The target is a HigA family addiction module antitoxin from Halomonadaceae, possibly just one domain of it.

Target sequence: AQKRKVIVMLFQPSHPGKMIRQNFLEPLSLTMTDLASAMDVSVSSISRIVNEKSEMTADMALRLSYVLGIDAKTWMHMQALYSLHIAEKKFTSGSLVKLNFPSEPEELGEKEFYSDL

Starting antibody Fv, with the heavy and light chains each numbered sequentially: VH: DVQLQESGPSLVKPSQTLSLTCSVTGDSITDDPWSWIRKFPGNRLEYMGYVSYDGSANYNPSLKSRISITRDTSKNQYYLDLNSVTTEDTATYYCANLSNGYWGQGTLVTVSA VL: DIVLTQSPATLSVTPGNSVSLSCRASQSKTFLIHWYQQKSHESPRLLIKFLKRLMSGIPSRFSGSGSGTDFTLSINSVETEDFGMYFCQQITFDTITFGGGTKLEIK

Co-folded model of the target and the binder:
Amino acid sequence: AQKRKVIVMLFQPSHPGKMIRQNFLEPLSLTMTDLASAMDVSVSSISRIVNEKSEMTADMALRLSYVLGIDAKTWMHMQALYSLHIAEKKFTSGSLVKLNFPSEPEELGEKEFYSDL
Amino acid sequence: DVQLQESGPSLVKPSQTLSLTCSVTGDSITDDPWSWIRKFPGNRLEYMGYVSYDGSANYNPSLKSRISITRDTSKNQYYLDLNSVTTEDTATYYCANLSNGYWGQGTLVTVSA
Amino acid sequence: DIVLTQSPATLSVTPGNSVSLSCRASQSKTFLIHWYQQKSHESPRLLIKFLKRLMSGIPSRFSGSGSGTDFTLSINSVETEDFGMYFCQQITFDTITFGGGTKLEIK
């Protein structure tokens, strides 16, 4: 199933730590220690994600999904959008080389099919 | 040691705005939510709202048309403004960090003509 | 809207005896349930988080239990320092609500 609401975050993606803090910790009056205990992880692990110092990992996304109820794929997608946004700010292509592969007539049609993915 | 201290007038006239200050020492207010709660005569507690770590606010819907909670991080203070008060707003007002269980001592505000 | 009803409103007990304080929610939902003590002229003190988690420095004679809509604060062998008001608190994403309180007093 498609997750349309994830697409809305593209123009200024937030690190998943903001969602944890503003949409869960604050409304529920939870400390980072409370969340870390529920997730069976160190407080420093939660603190680094909540303070946007570390990336969301799949393991942490699964634990957050179990504890907070938000789908693990949503946590990972938020992180991916944020990480891309940050990387794009530093990205340069000057040392990069596009590889020009030989064209085959029937393969061009297949490229159009795959580019829709 | 985190300490919270409420300050402001103890008497407010009906229709005026009740304004209180919470001064926090021992920790920065920048990274946590900070709340206001009041206790009416008869011991009923009512959650009023909080200011978020980014300065935005969240309010009890029952008060949403009359309440404003703001902060000043340079002074390490946050504030309550409650508009158009009536005698039914007479209560002891507490500032609190509910996540950590820190409460101020409370200040009694009487609304009387 | 969730209403927390605490009963009894007043509970008289002889020190040394055990008591249970009731908190009932008006709806069966998943809640975070906390318990507070407030002595005369003091601010509320958090006793128990998450239904059962005793806060640091709170005597082990205090405990919490319950499920569904019915929650209980138990005090084994009440001591004179335990007299005062007790409030339950629930938290949902929409709101924070307190019970009306139970006054624990000497018999």

Every structure and outcome here is a computed prediction, not a laboratory measurement.

The first trial combines heavy S56D + light L32F + light F93Y. Put simply, the trio is predicted to make this binder stick to the target much less tightly. In the parent sequence, heavy S56 grazes target Q22, light L32 rests on target L28, and light F93 lies against target F24 and L28. The variant has no reliable placement on the target. Added bulk and polarity at that hydrophobic patch may be responsible, but the three effects cannot be separated.

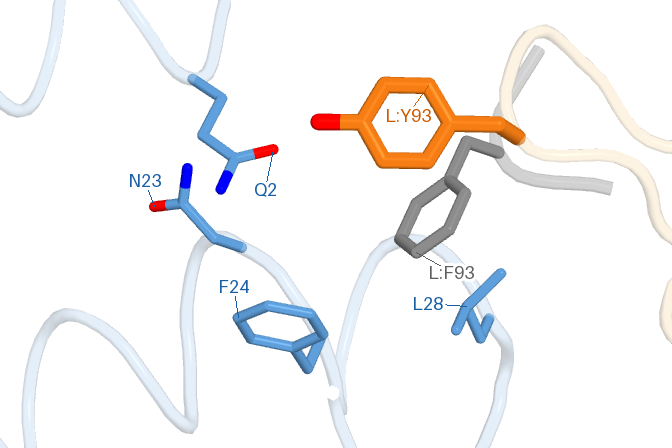
Light F93Y near target N23, F24 and L28, with the old side chain in gray, the new one in orange and target residues in blue. Only one of the repeated predictions is pictured each time, with dashes for its possible hydrogen bonds; the text counts only contacts that most of the models share.

The next trial is light F93A alone. Here the replacement sharply lowers predicted binding. The phenylalanine, in CDR-L3, covers target F24 and L28, and with alanine the model cannot settle on a complex. A methyl group probably leaves too much of that oily surface uncovered.

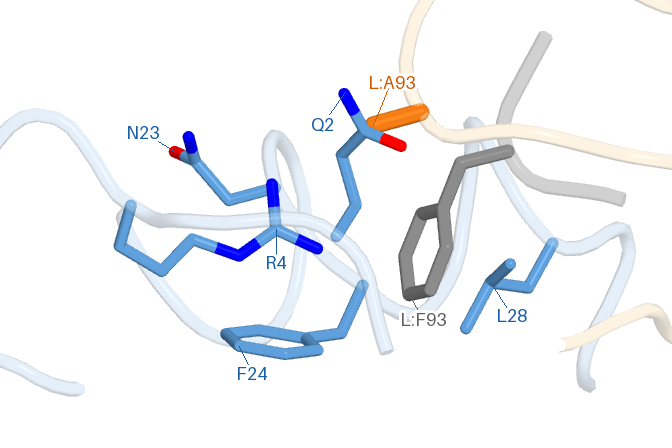
Light F93A with target N23, F24 and L28.

Light F93Y now comes by itself. The model says it weakens the interface with the target. Tyrosine keeps the ring that meets target F24 and L28, yet the pose becomes uncertain, so the added hydroxyl seems to suit this nonpolar spot poorly. The loss is smaller than in the opening trial, suggesting that the other replacements there also cost something.

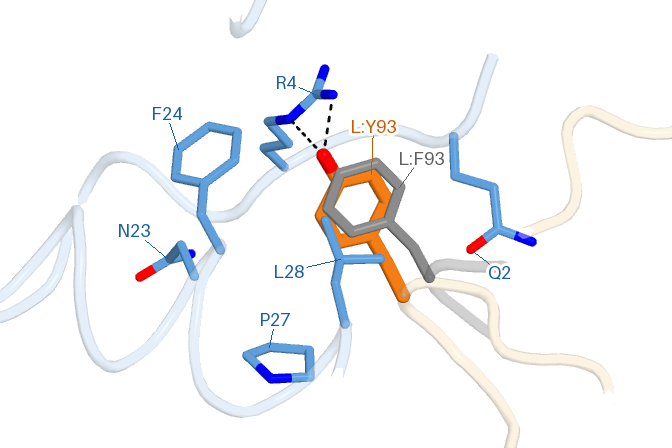
Light F93Y beside target F24, P27 and L28.

For heavy S99A, in CDR-H3, the predicted binding verdict is an improvement. The serine sits against S29 in a target loop, and alanine keeps that contact while also reaching target L30. The serine had no hydrogen bond to the target to give up, so a small nonpolar side chain is plausibly the better neighbor for a leucine. Heavy A99 joins the parent sequence.

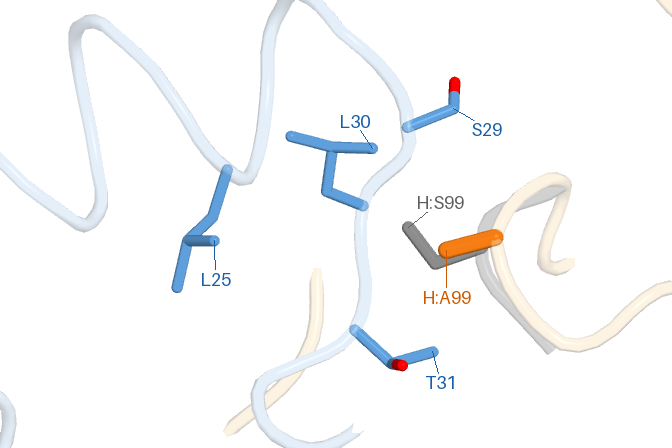
Heavy S99A next to target S29, L30 and T31.

If the binder undergoes heavy A99W + light K49R + light F50V, its complex with the target is expected to form far less readily. In the parent sequence, heavy A99 touches target S29 and L30, the framework residue light K49 forms a salt bridge with target D34, and light F50 leans on target L30 and D34. No dependable pose emerges for the variant. Arginine preserves the charge, but tryptophan may crowd the loop and valine may leave a gap.

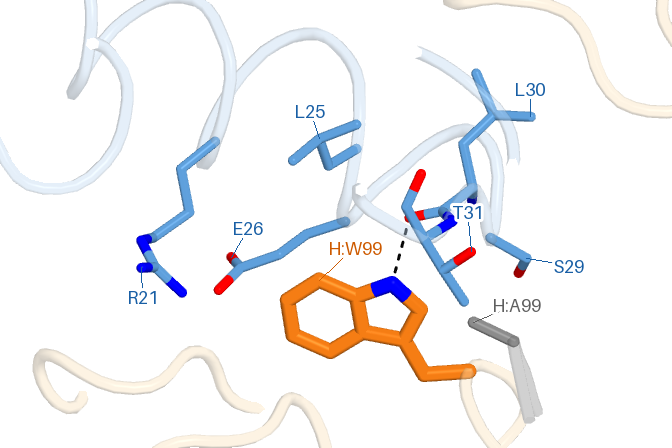
Heavy A99W among target E26, S29, L30 and T31.

Then comes heavy D54Q + light K49N + light F50W. Put simply, this binder is predicted to hold the target much less tightly. The replacements alter heavy D54, which hydrogen bonds to target Q22, remove the charge that pairs light K49 with target D34, and enlarge the ring over target L30. The model finds no convincing arrangement, and any of these changes could contribute.

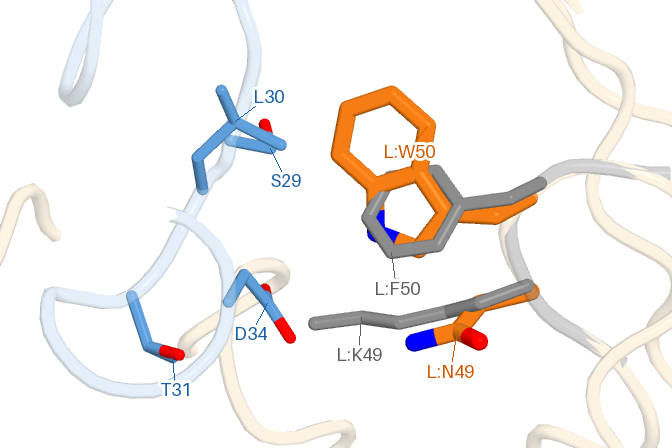
Light F50W + light K49N, laid onto the parent's pose, near target L30, T31 and D34.

The following trial makes heavy S52R + light L32I + light I91Y. Here the combination lowers computed binding steeply. Heavy S52, in CDR-H2, hydrogen bonds to target Q22 and E26, while light L32 and I91 both press against target L28. Arginine could in principle pair with the glutamate, but it needs much more room than serine, as tyrosine does compared with isoleucine. Crowding is only a guess, since the variant cannot be placed with confidence.

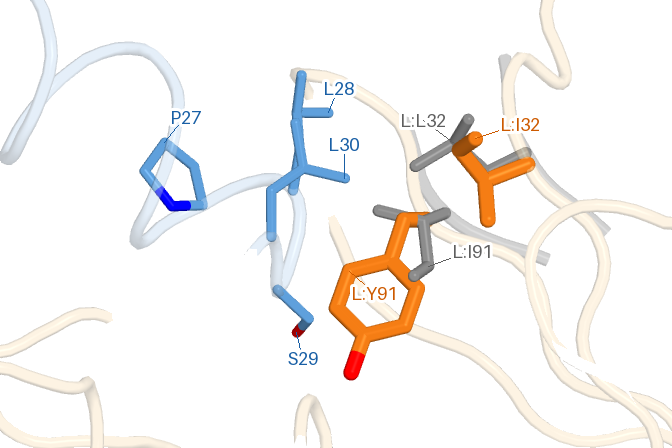
Light I91Y + light L32I, superimposed on the parent's pose, with target P27, L28 and L30.

Heavy Y53S is tried alone. The model says it leaves the interface about as strong as before. The tyrosine lies against target R21 and Q22, and its backbone hydrogen bonds to target E26. Serine keeps the backbone bond and trades the ring's packing for hydrogen bonds to target Q22 and E26. Meanwhile, heavy D54 goes from hydrogen bonding with target Q22 to simply resting against it. Gains and losses appear to cancel, and the parent sequence keeps its tyrosine.

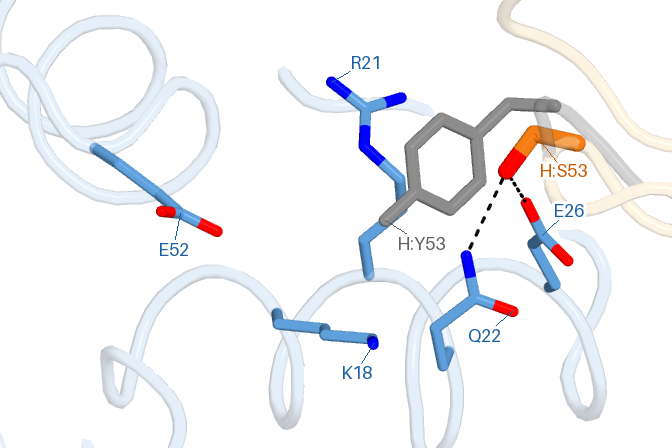
Heavy Y53S facing target R21, Q22 and E26.

With heavy L98Q + light K49N + light T92W, the predicted binding verdict is much worse. Heavy L98 only brushes target S29, and light T92 is at the fringe of target P27 and L28, whereas light K49 has its salt bridge to target D34. The variant's position is unresolved. Losing that charge is a reasonable suspect, but a newly polar CDR-H3 residue or a bulky tryptophan could also disrupt the fit.

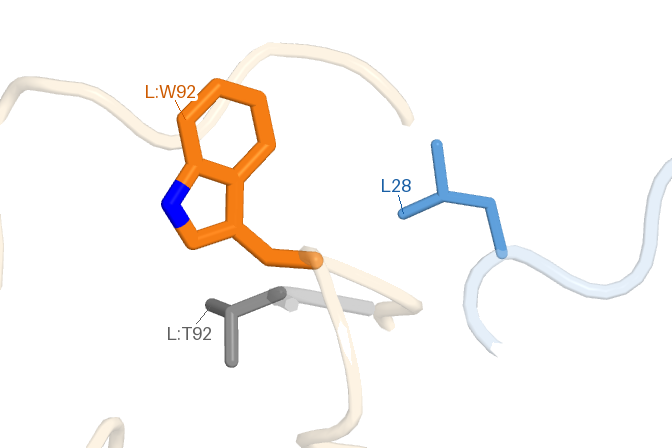
Light T92W, overlaid on the parent's pose, near target L28.

If the binder undergoes heavy S52N, the complex is predicted to form much less readily. Serine's short hydroxyl reaches target Q22 and E26. Asparagine can make hydrogen bonds too, yet it yields no trustworthy pose. This site probably depends on size and geometry as well as polarity.

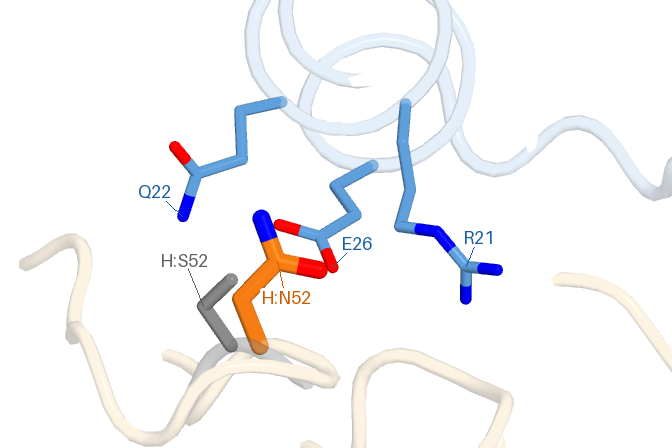
Heavy S52N, laid onto the parent's pose, with target R21, Q22 and E26.

Next is heavy Y50D. Put simply, it is expected to loosen the binder's grip on the target greatly. The tyrosine, in CDR-H2, lies against target E26, and with aspartate the model loses any clear binding arrangement. The replacement removes a broad packing surface and brings a negative charge near a glutamate, both plausible costs.

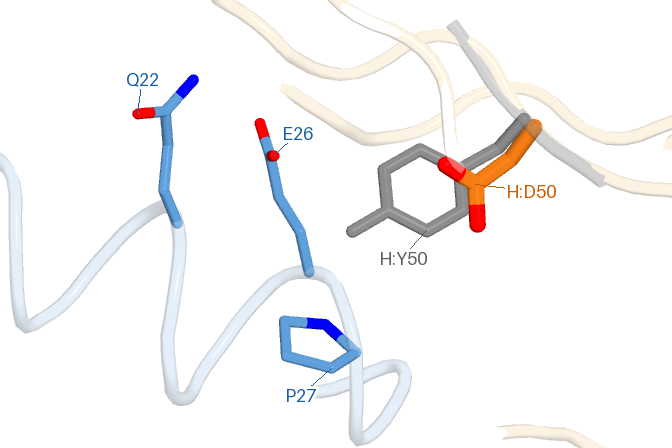
Heavy Y50D, superimposed on the parent's pose, near target Q22, E26 and P27.

Another trial joins light L32M + light R53N + light F93N. Here predicted binding falls a long way. In the parent sequence, light L32 meets target L28, light R53 forms a salt bridge with target D34, and light F93 covers target F24 and L28. The variant has no well-defined pose. Its asparagines remove a positive charge and an aromatic ring. The latter fits the earlier losses at light position 93, though its share here is unknown.

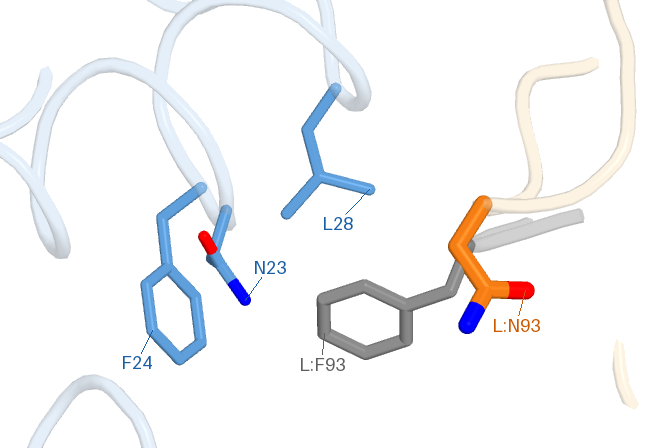
Light F93N beside target N23, F24 and L28.

Now the replacements are heavy P33A + heavy Y53S + light T95S. The model says they greatly strengthen the interface with the target. Heavy A33, in CDR-H1, rests on target E26 as the proline did. Heavy S53 again swaps ring packing for hydrogen bonds to target Q22 and E26 and keeps its backbone bond. Light position 95 has no lasting target contact with either residue. Elsewhere, heavy S52 and D54 lose their hydrogen bonds to target Q22, with heavy D54 packing against it instead, and light L32 no longer packs against target L28.

These contacts do not explain so large a gain. Heavy Y53S was neutral alone, so the other replacements presumably matter, alone or in combination with it, perhaps by letting the loops settle differently. All three enter the parent sequence.

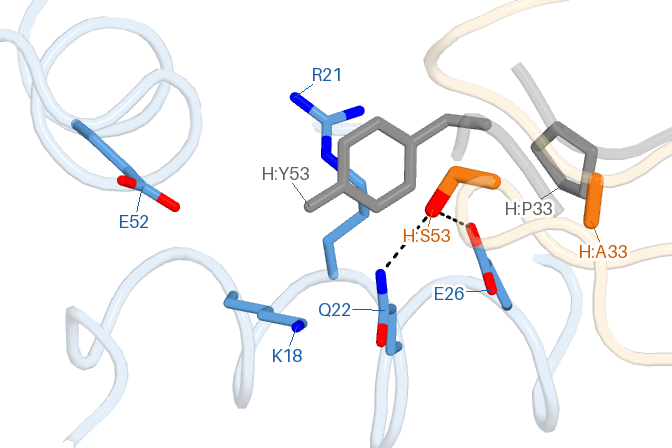
Heavy Y53S + heavy P33A with target R21, Q22 and E26.

For heavy S52G + heavy L98G + light F93Y, the computed binding verdict is worse. Heavy G52 lacks serine's hydrogen bond to target E26 and only skims that residue, while heavy G98 loses leucine's faint touch on target S29. Light Y93 lies against target P27 instead of F24 and L28. A new hydrogen bond from light R53 to target S37 evidently does not compensate. The tyrosine's shift is consistent with its earlier result, but the glycines may contribute too.

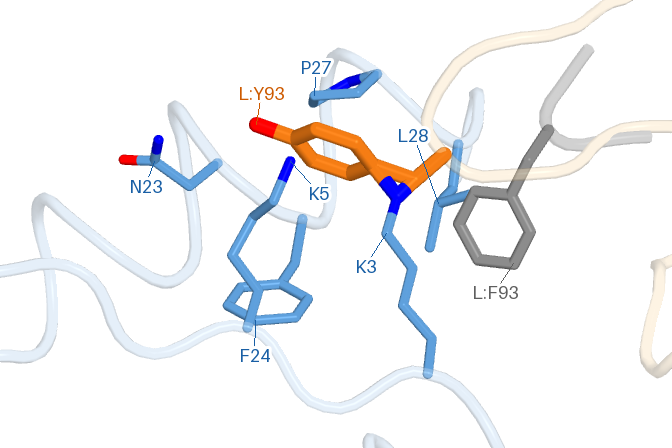
Light F93Y near target F24, P27 and L28.

If the binder undergoes light D94S, its complex with the target is expected to form about as readily as before. Neither aspartate nor serine keeps a steady contact with the target from this CDR-L3 position, which probably explains why removing the charge matters so little. The parent sequence stays unchanged.

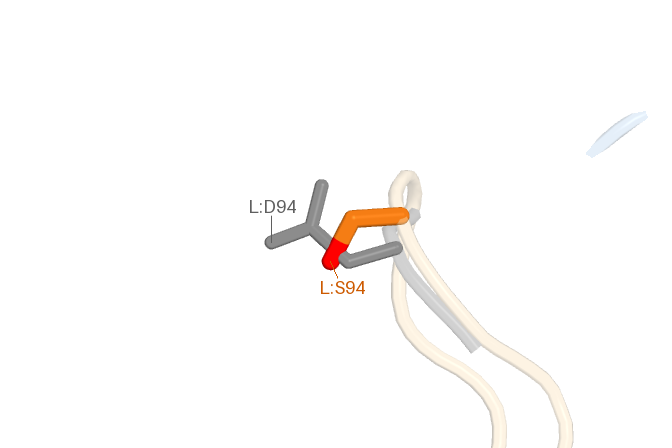
Light D94S, with no target residue close enough to be drawn.

The best design overall carries heavy P33A + heavy Y53S + heavy S99A + light T95S. It is predicted to bind far better than the starting antibody, with moderate confidence in the modelled interface.

Final sequence: VH: DVQLQESGPSLVKPSQTLSLTCSVTGDSITDDAWSWIRKFPGNRLEYMGYVSSDGSANYNPSLKSRISITRDTSKNQYYLDLNSVTTEDTATYYCANLANGYWGQGTLVTVSA VL: DIVLTQSPATLSVTPGNSVSLSCRASQSKTFLIHWYQQKSHESPRLLIKFLKRLMSGIPSRFSGSGSGTDFTLSINSVETEDFGMYFCQQITFDSITFGGGTKLEIK

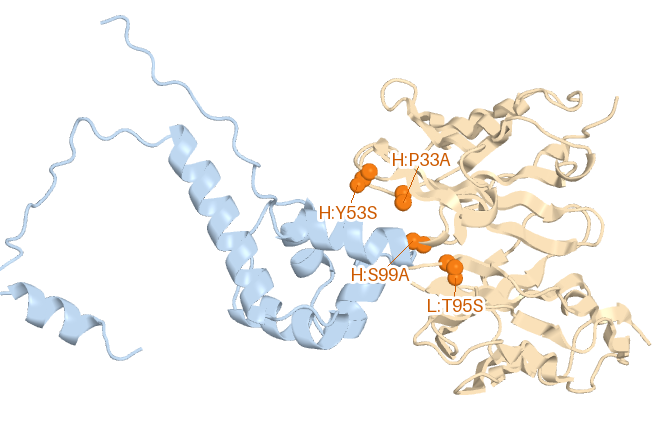
The whole final complex, with the target in pale blue, the binder in pale orange and the side chains that differ from the start as orange spheres.

The predictions favor a binder that meets the polar helical surface at target R21, Q22 and E26 with compact hydrogen-bonding groups and some packing. Heavy S52 and S53 supply hydroxyls, the backbone of heavy D31 bonds to target R21, heavy D54 rests on target Q22, and heavy A33 and Y50 lie against target E26. The hydrophobic residues nearby suit nonpolar partners: phenylalanine at light 93 for target F24 and L28, isoleucine at light 91 for target L28, and alanine at heavy 99 and phenylalanine at light 50 for target L30. Target D34 pairs with the positive charges of light K49 and R53, although neither was changed in isolation.

The clearest things to avoid, according to these predictions, are shrinking light F93 or adding a hydroxyl to it, enlarging heavy S52 even to asparagine, and putting aspartate in place of heavy Y50. Bulkier side chains around target L28 and L30 also fare poorly, but that evidence comes only from combined replacements.